Engineer: The target is a putative DNA repair protein from Escherichia coli: MNRTEVHPREVIKRALYHNAAAVVLAHNHPSGEVTPSKADRLITERLVQALGLVDIRVPDHLIVGGSQVFSFAEHGLL

The starting binder is a nanobody: DVQLVESGGGLVQPGGSLRLSCAASGFVFSITLMGWFRQAPGKEREFIGAIIVDGGSIYYAVSEKGRFTISRDNSKNTLYLQMNSLRPEDTAVYYCAAITIEEDPGQREGLKIYWGQGTLVTVSS

Co-folded model of the target and the binder:
Amino acid sequence: MNRTEVHPREVIKRALYHNAAAVVLAHNHPSGEVTPSKADRLITERLVQALGLVDIRVPDHLIVGGSQVFSFAEHGLL
Amino acid sequence: DVQLVESGGGLVQPGGSLRLSCAASGFVFSITLMGWFRQAPGKEREFIGAIIVDGGSIYYAVSEKGRFTISRDNSKNTLYLQMNSLRPEDTAVYYCAAITIEEDPGQREGLKIYWGQGTLVTVSS
């Protein structure tokens, strides 16, 4: 697998368990390619909506591949 | 699709108690989280608390002071909100919401948010 998947169920459960005010999403692309897929963008939008309902902000989503990092916020995707 | 129907709202005196119900129907097997929210006139919708269906863990908003208790029927289709020691500032429309998540190896989107119509609670002498 060329990347680590975001698991929405676990993200929501962990954020609530820790009583988080904000969550930075992150996942790894072992291939080194950090451009978000269509699926990455869609799940990010859905998680922002779901977490926002329970008062948890998502200021950024970072994709890490080797020495490269893609920031959703820096690219206007958040 | 999931449908949510809240009930149990009404007029109650300060200091009183009220139990709200939220009946879920339709594709209920995908429900991951159910929660209670309220919106007072002129204010933004406020999170009260939620239950994670798997395992039954309950989480309350930081501002919640223990007057409200969330529970879910063992049949897993009805969420409850027990409200005690009610005050006039608790007057609001109370909403139930559900989040469905269907994780799919084919990367199909499966996160959806469903809302009930709301039930009015008025706390007044």
């Amino acid at each position: 697998m060329n990347r680590t998947e975001v698991h929405p169920r676990e993200v929501i459960k962990r954020a609530l368990y820790h009583n988080a005010a904000a969550v930075v999403l992150a996942h790894n692309h072992p291939s080194g390619e950090v451009t978000p897929s269509k699926a990455d963008r869609l799940i990010t939008e859905r998680l922002v909506q779901a977490l926002g309902l329970v008062d948890i902000r998502v200021p950024d989503h970072l994709i890490v591949g080797g020495s490269q990092v893609f920031s959703f916020a820096e690219h206007g995707l958040l | 699709d999931v449908q949510l129907v809240e009930s149990g709202g009404g007029l109650v005196q300060p200091g009183g108690s009220l139990r709200l119900s939220c009946a879920a129907s339709g594709f209920v097997f995908s429900i991951t989280l159910m929660g209670w929210f309220r919106q007072a006139p002129g204010k933004e919708r406020e999170f009260i608390g939620a239950i994670i269906v798997d395992g039954g863990s309950i989480y309350y908003a930081v501002s919640e002071k223990g007057r409200f208790t969330i529970s879910r029927d063992n049949s897993k289709n009805t969420l409850y909100l027990q409200m005690n020691s009610l005050r006039p500032e608790d007057t609001a429309v109370y909403y139930c919401a559900a989040i469905t998540i269907e994780e799919d190896p084919g990367q199909r989107e499966g996160l959806k948010i469903y809302w009930g119509q709301g039930t009015l609670v008025t706390v007044s002498s």

Where do they meet?

Analyst: On a mostly helical surface. The binder's CDR1 and CDR2 face target R9, K13, L16 and Y17. CDR3 reaches target P8, R9 and the stretch from L42 to L53, while the framework covers target L53 and V54. Numbering is sequential along each chain, not an antibody scheme. All structures and binding effects here are computed, not measured.

Engineer: With that binder as the template, how does Y59→L + E109→D + L111→V fare?

Analyst: It is a large predicted loss. The original side chains all touch the target: Y59 at L16 and Y17, E109 at L42, and L111 at R46, L47 and A50. Shortening them may loosen the fit, but the mutant cannot be placed reliably and no mutation is isolated.

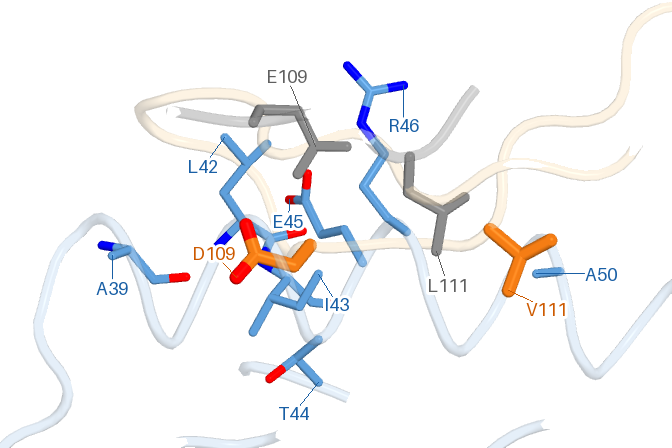
L111→V and E109→D overlaid on the template's pose near target L42, R46 and A50, with old side chains gray, new ones orange and target residues blue. Dashes in these pictures mark polar contacts in a single prediction; some don't hold up in repeat predictions, and the text doesn't count them.

Engineer: What about I52→V?

Analyst: It is predicted to be tolerated, without a gain. The smaller valine still lies against target K13, so the extra carbon seems dispensable. The template stays.

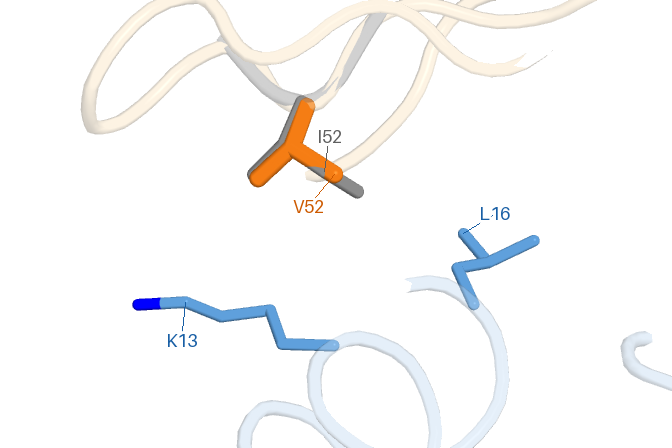
I52→V beside target K13 and L16.

Engineer: And E109→V?

Analyst: It scores level with the template and is not kept. Valine meets target I43 where glutamate meets L42, and binder F47 picks up target D55. The charge appears unimportant in this template.

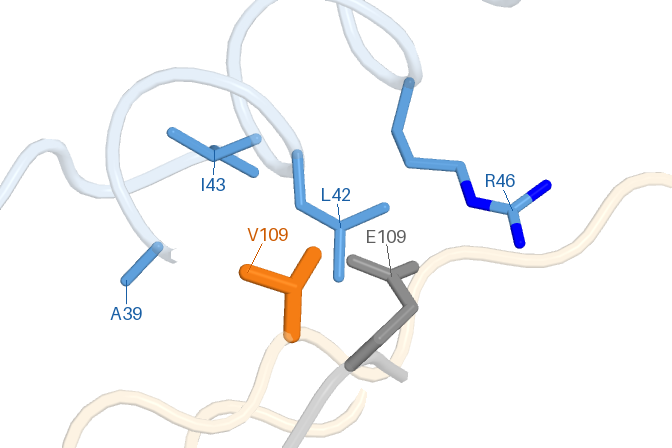
E109→V near target L42 and I43.

Engineer: What does L111→E do?

Analyst: It is expected to reduce affinity sharply. Leucine nestles against target R46, L47 and A50. Glutamate's position is uncertain, but burying a charge there is probably costly, even beside an arginine.

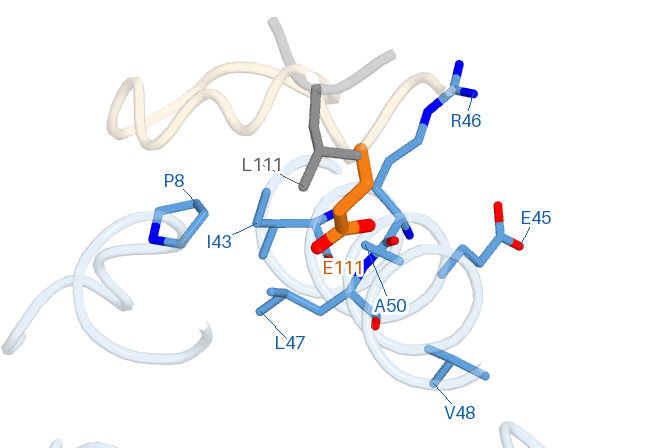
L111→E overlaid on the template's pose by target R46, L47 and A50.

Engineer: How about T32→D + Y59→V + I101→W?

Analyst: That scores below the template. Binder T32 and the I101 backbone both hydrogen-bond to target R9, while Y59 covers target L16 and Y17. With no dependable model of the mutant, the contacts cannot show which change hurts.

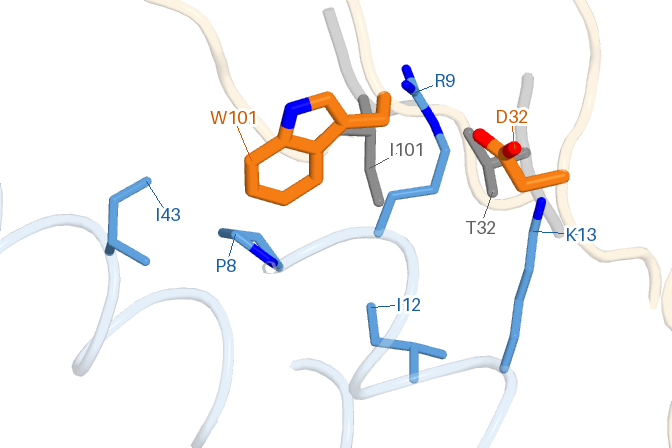
I101→W and T32→D around target P8, R9 and K13.

Engineer: And L33→I?

Analyst: It underperforms in silico. Leucine only grazes target I12 and L16, and isoleucine's placement is unclear, so contacts do not explain the loss.

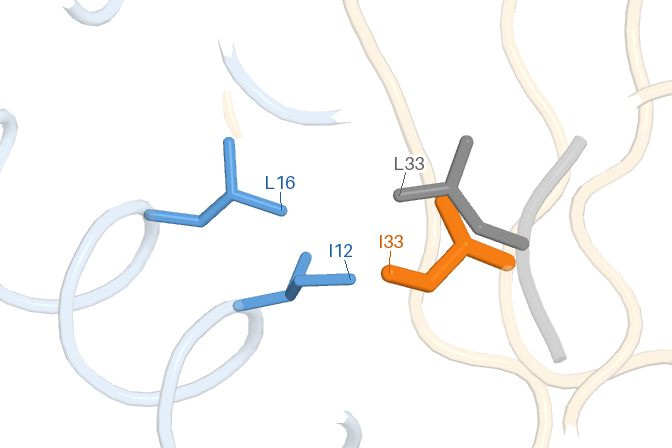
L33→I near target I12 and L16.

Engineer: What of Y59→H + L111→I + I113→L?

Analyst: The combination is predicted to be severely damaging. It alters the ring facing target L16 and Y17, along with the side chains covering target R46 to L53. The new contacts are unresolved. Swapping leucine and isoleucine preserves hydrophobicity but moves the branch, which may matter, though histidine could equally be responsible.

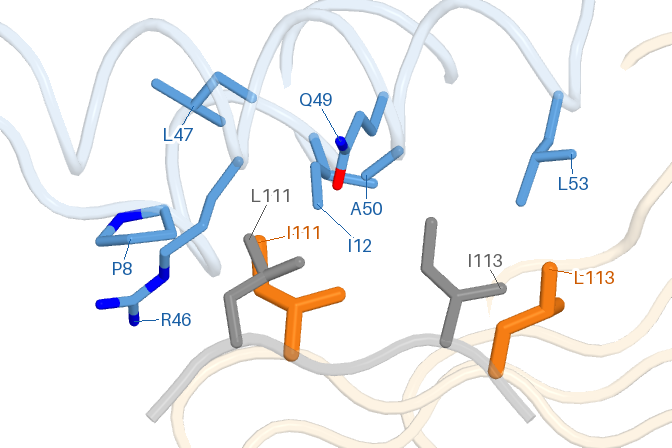
L111→I and I113→L along target R46, A50 and L53.

Engineer: How does I99→L + E109→D + L111→Y compare?

Analyst: It scores far below the template. Binder I99 and L111 converge on target A50, and E109 touches target L42. A bulky tyrosine might crowd this area, but the mutant's geometry is too uncertain to tell.

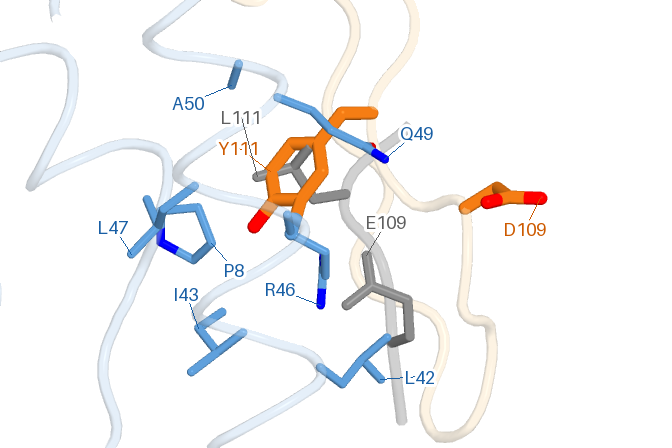
L111→Y and E109→D near target L42, R46 and A50.

Engineer: What happens with D54→W?

Analyst: A large predicted loss follows. Aspartate forms a salt bridge with target K13, whereas the mutant finds no convincing arrangement. The ring's bulk may matter as much as the missing charge, or more.

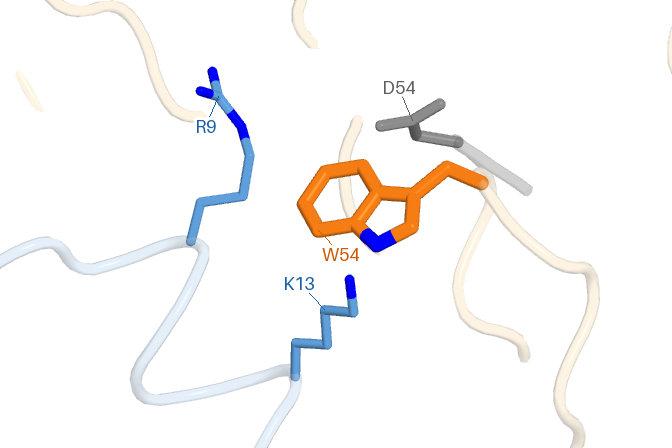
D54→W beside target R9 and K13.

Engineer: And L111→Q?

Analyst: It is expected to reduce affinity greatly, with no trustworthy replacement for leucine's contacts at target R46, L47 and A50. Neutral glutamine fares like glutamate, suggesting that this spot disfavors polar side chains generally.

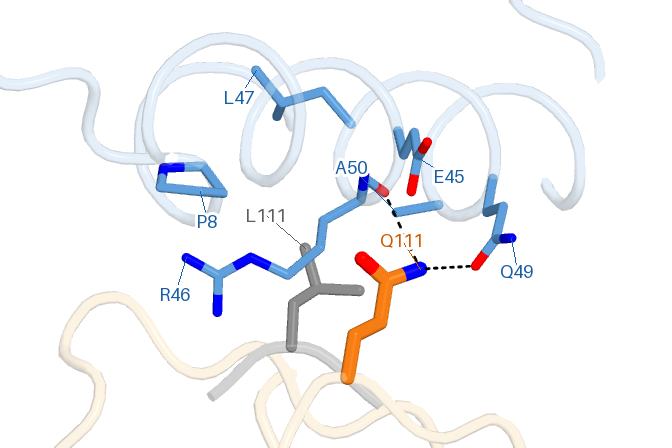
L111→Q near target R46, L47 and A50.

Engineer: What about T32→Q + I101→Y + E109→Q?

Analyst: This mutant underperforms in silico. Binder T32 and I101 both contact target R9, and E109 meets target L42. Larger side chains could disturb the fit around that arginine, but their positions and separate effects are unknown.

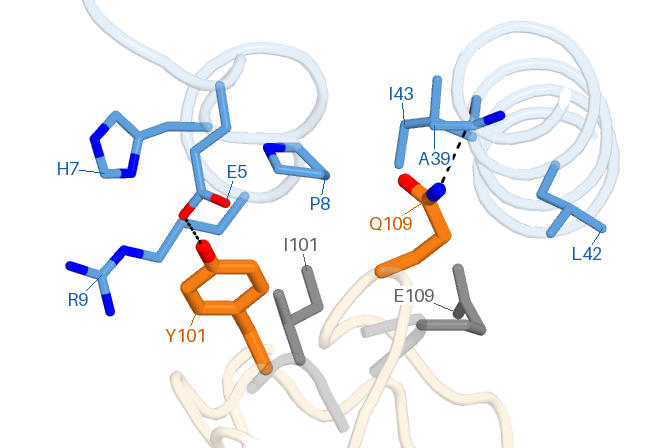
I101→Y and E109→Q with target P8, R9 and L42.

Engineer: And T32→F?

Analyst: It is a predicted gain and becomes the template. Threonine touches only target R9. Phenylalanine gives up the hydrogen bond but spreads across target R9, I12 and K13. Arginine and lysine have long hydrocarbon stems, so this charged patch can plausibly reward a nonpolar partner.

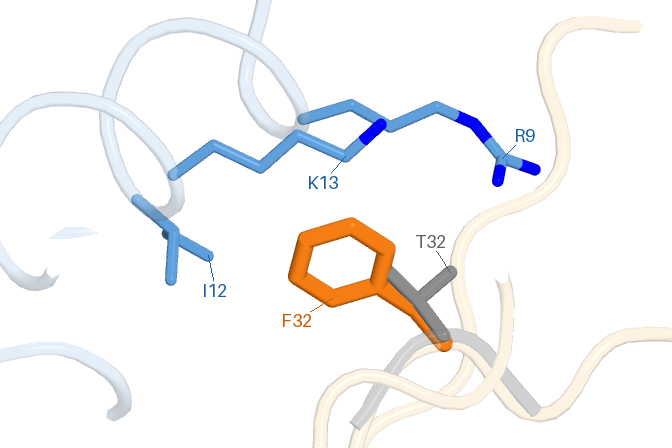
T32→F against target R9, I12 and K13.

Engineer: What does K112→D do?

Analyst: It is expected to enhance affinity and is carried forward. Lysine has no stable target contact, while aspartate forms a salt bridge with target R46, probably turning repulsion into attraction. Binder R108 also gains target A39, and binder E109 now touches target P8 and pairs with R9's charge.

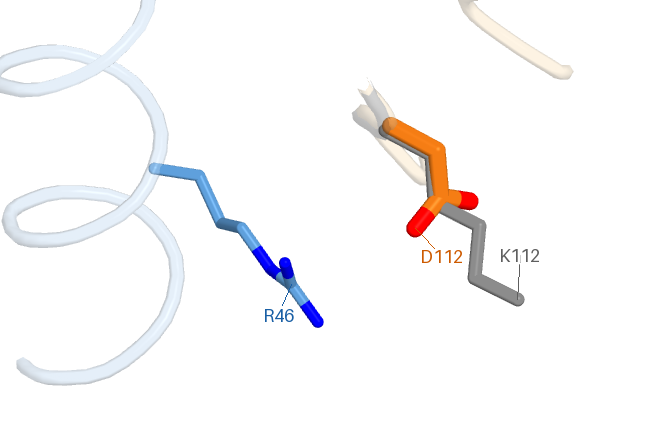
K112→D beside target R46.

Engineer: How about F32→L + D54→Y + E103→L?

Analyst: It is predicted to be highly damaging. In the template, F32 covers target R9, I12 and K13, D54 only brushes K13, and E103 forms a salt bridge with R9. The mutant has no reliable placement. Removing acids near basic residues, or adding another large ring at 54, could be the cause.

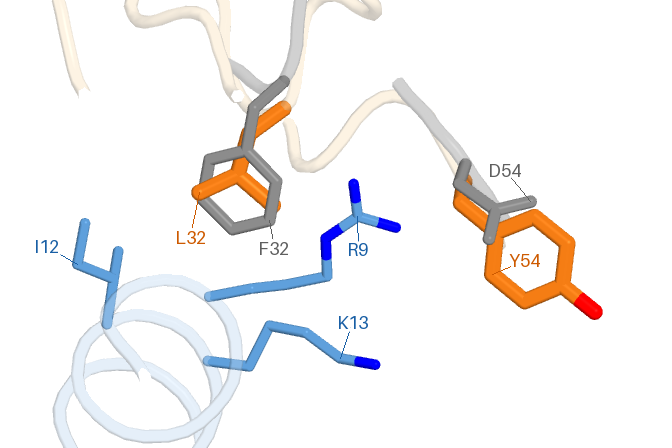
F32→L and D54→Y near target R9, I12 and K13.

Engineer: And F32→L alone?

Analyst: It scores about even, so the template keeps phenylalanine. Leucine covers the same target residues. Binder I52 gains target K13, while target R9 loses its backbone hydrogen bond from I101 and its salt bridge with E109. This points toward positions 54 or 103 for the previous loss.

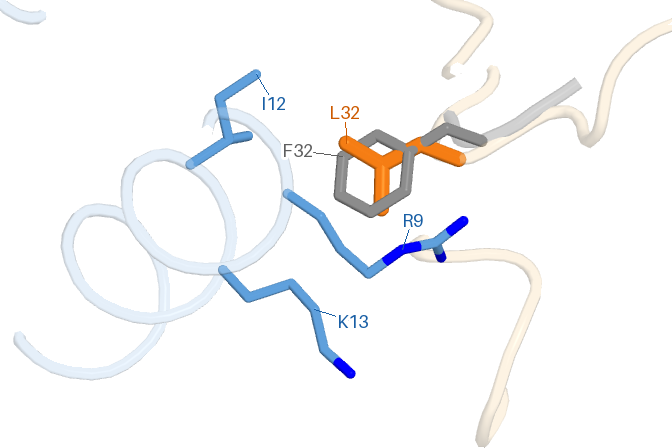
F32→L against target R9, I12 and K13.

Engineer: What of F32→L + Q107→G + L111→V?

Analyst: It outperforms the template in silico and replaces it. L32 retains target R9, I12 and K13. G107 skims target E5, where glutamine has no lasting contact. Position 111 leaves target R46, L47 and A50 for P8. Binder S30 gains a hydrogen bond to target R9, and E109 to its backbone, while I101 loses its own. Glycine's flexibility may let CDR3 resettle, but neither it nor valine is tested alone.

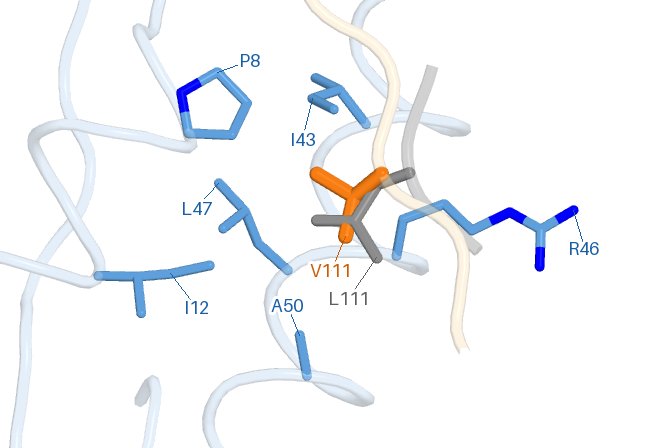
L111→V among target P8, R46, L47 and A50.

Engineer: And Y59→M + I101→S + E109→N?

Analyst: That brings a large predicted loss. Methionine keeps target L16 but loses Y17, and serine hardly reaches target P8 and R9. Asparagine gives up glutamate's bonds to R9 and merely grazes target I43. Binder S30 also releases R9, and L32 and I52 release target K13. New contacts from binder L33 to target L16 and V54, and a restored salt bridge from binder D54 to K13, apparently cannot compensate.

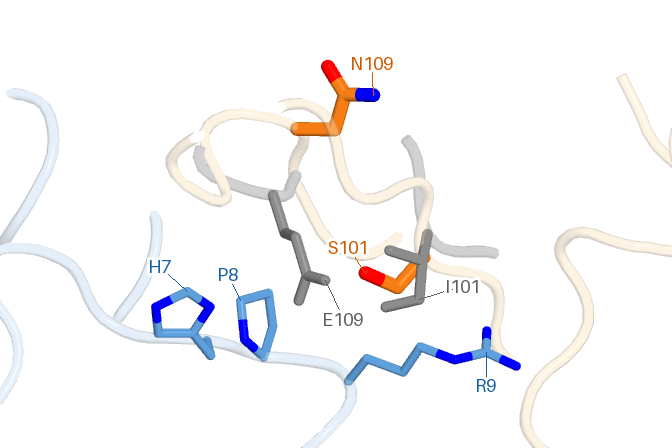
E109→N and I101→S near target H7, P8 and R9.

Engineer: Which design ranks highest overall?

Analyst: The one carrying T32→L + Q107→G + L111→V + K112→D. It scores far above the start, with a confidently predicted interface: DVQLVESGGGLVQPGGSLRLSCAASGFVFSILLMGWFRQAPGKEREFIGAIIVDGGSIYYAVSEKGRFTISRDNSKNTLYLQMNSLRPEDTAVYYCAAITIEEDPGGREGVDIYWGQGTLVTVSS

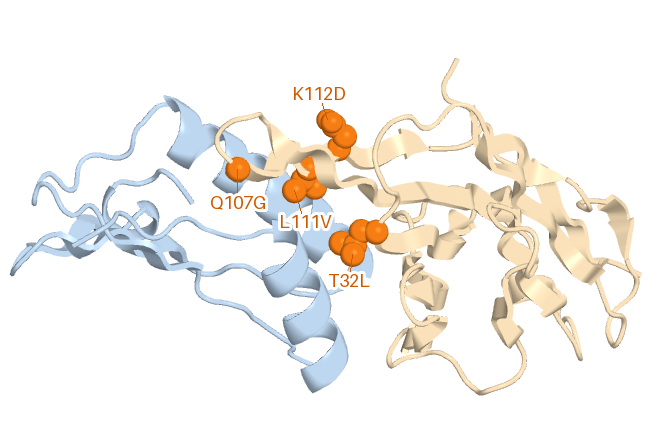
The final complex, with the target pale blue, the binder pale orange and side chains that differ from the start as orange spheres.

Engineer: So what does this target want from a binder?

Analyst: The predictions favor broad nonpolar coverage, with polar partners around target R9. Binder position 32 suits leucine or phenylalanine across target R9, I12 and K13. Binder I101 lies against target P8 and R9, while S30 and E109 bond to that arginine. Aspartate is favored over lysine at 112, although its salt bridge is not among the final design's main contacts.

Binder Y59 spans target L16 and Y17, and binder F37, F47, I99, I113 and W115 cover the patch around target A50, L53 and V54. None is mutated alone, so their case rests mainly on modelled contacts. Position 111 appears to want an aliphatic side chain, either leucine or, in the final loop with G107, valine.

The predictions disfavor polar residues at 111, large aromatics at 54, isoleucine at 33, and trimming 59, 101 and 109 together.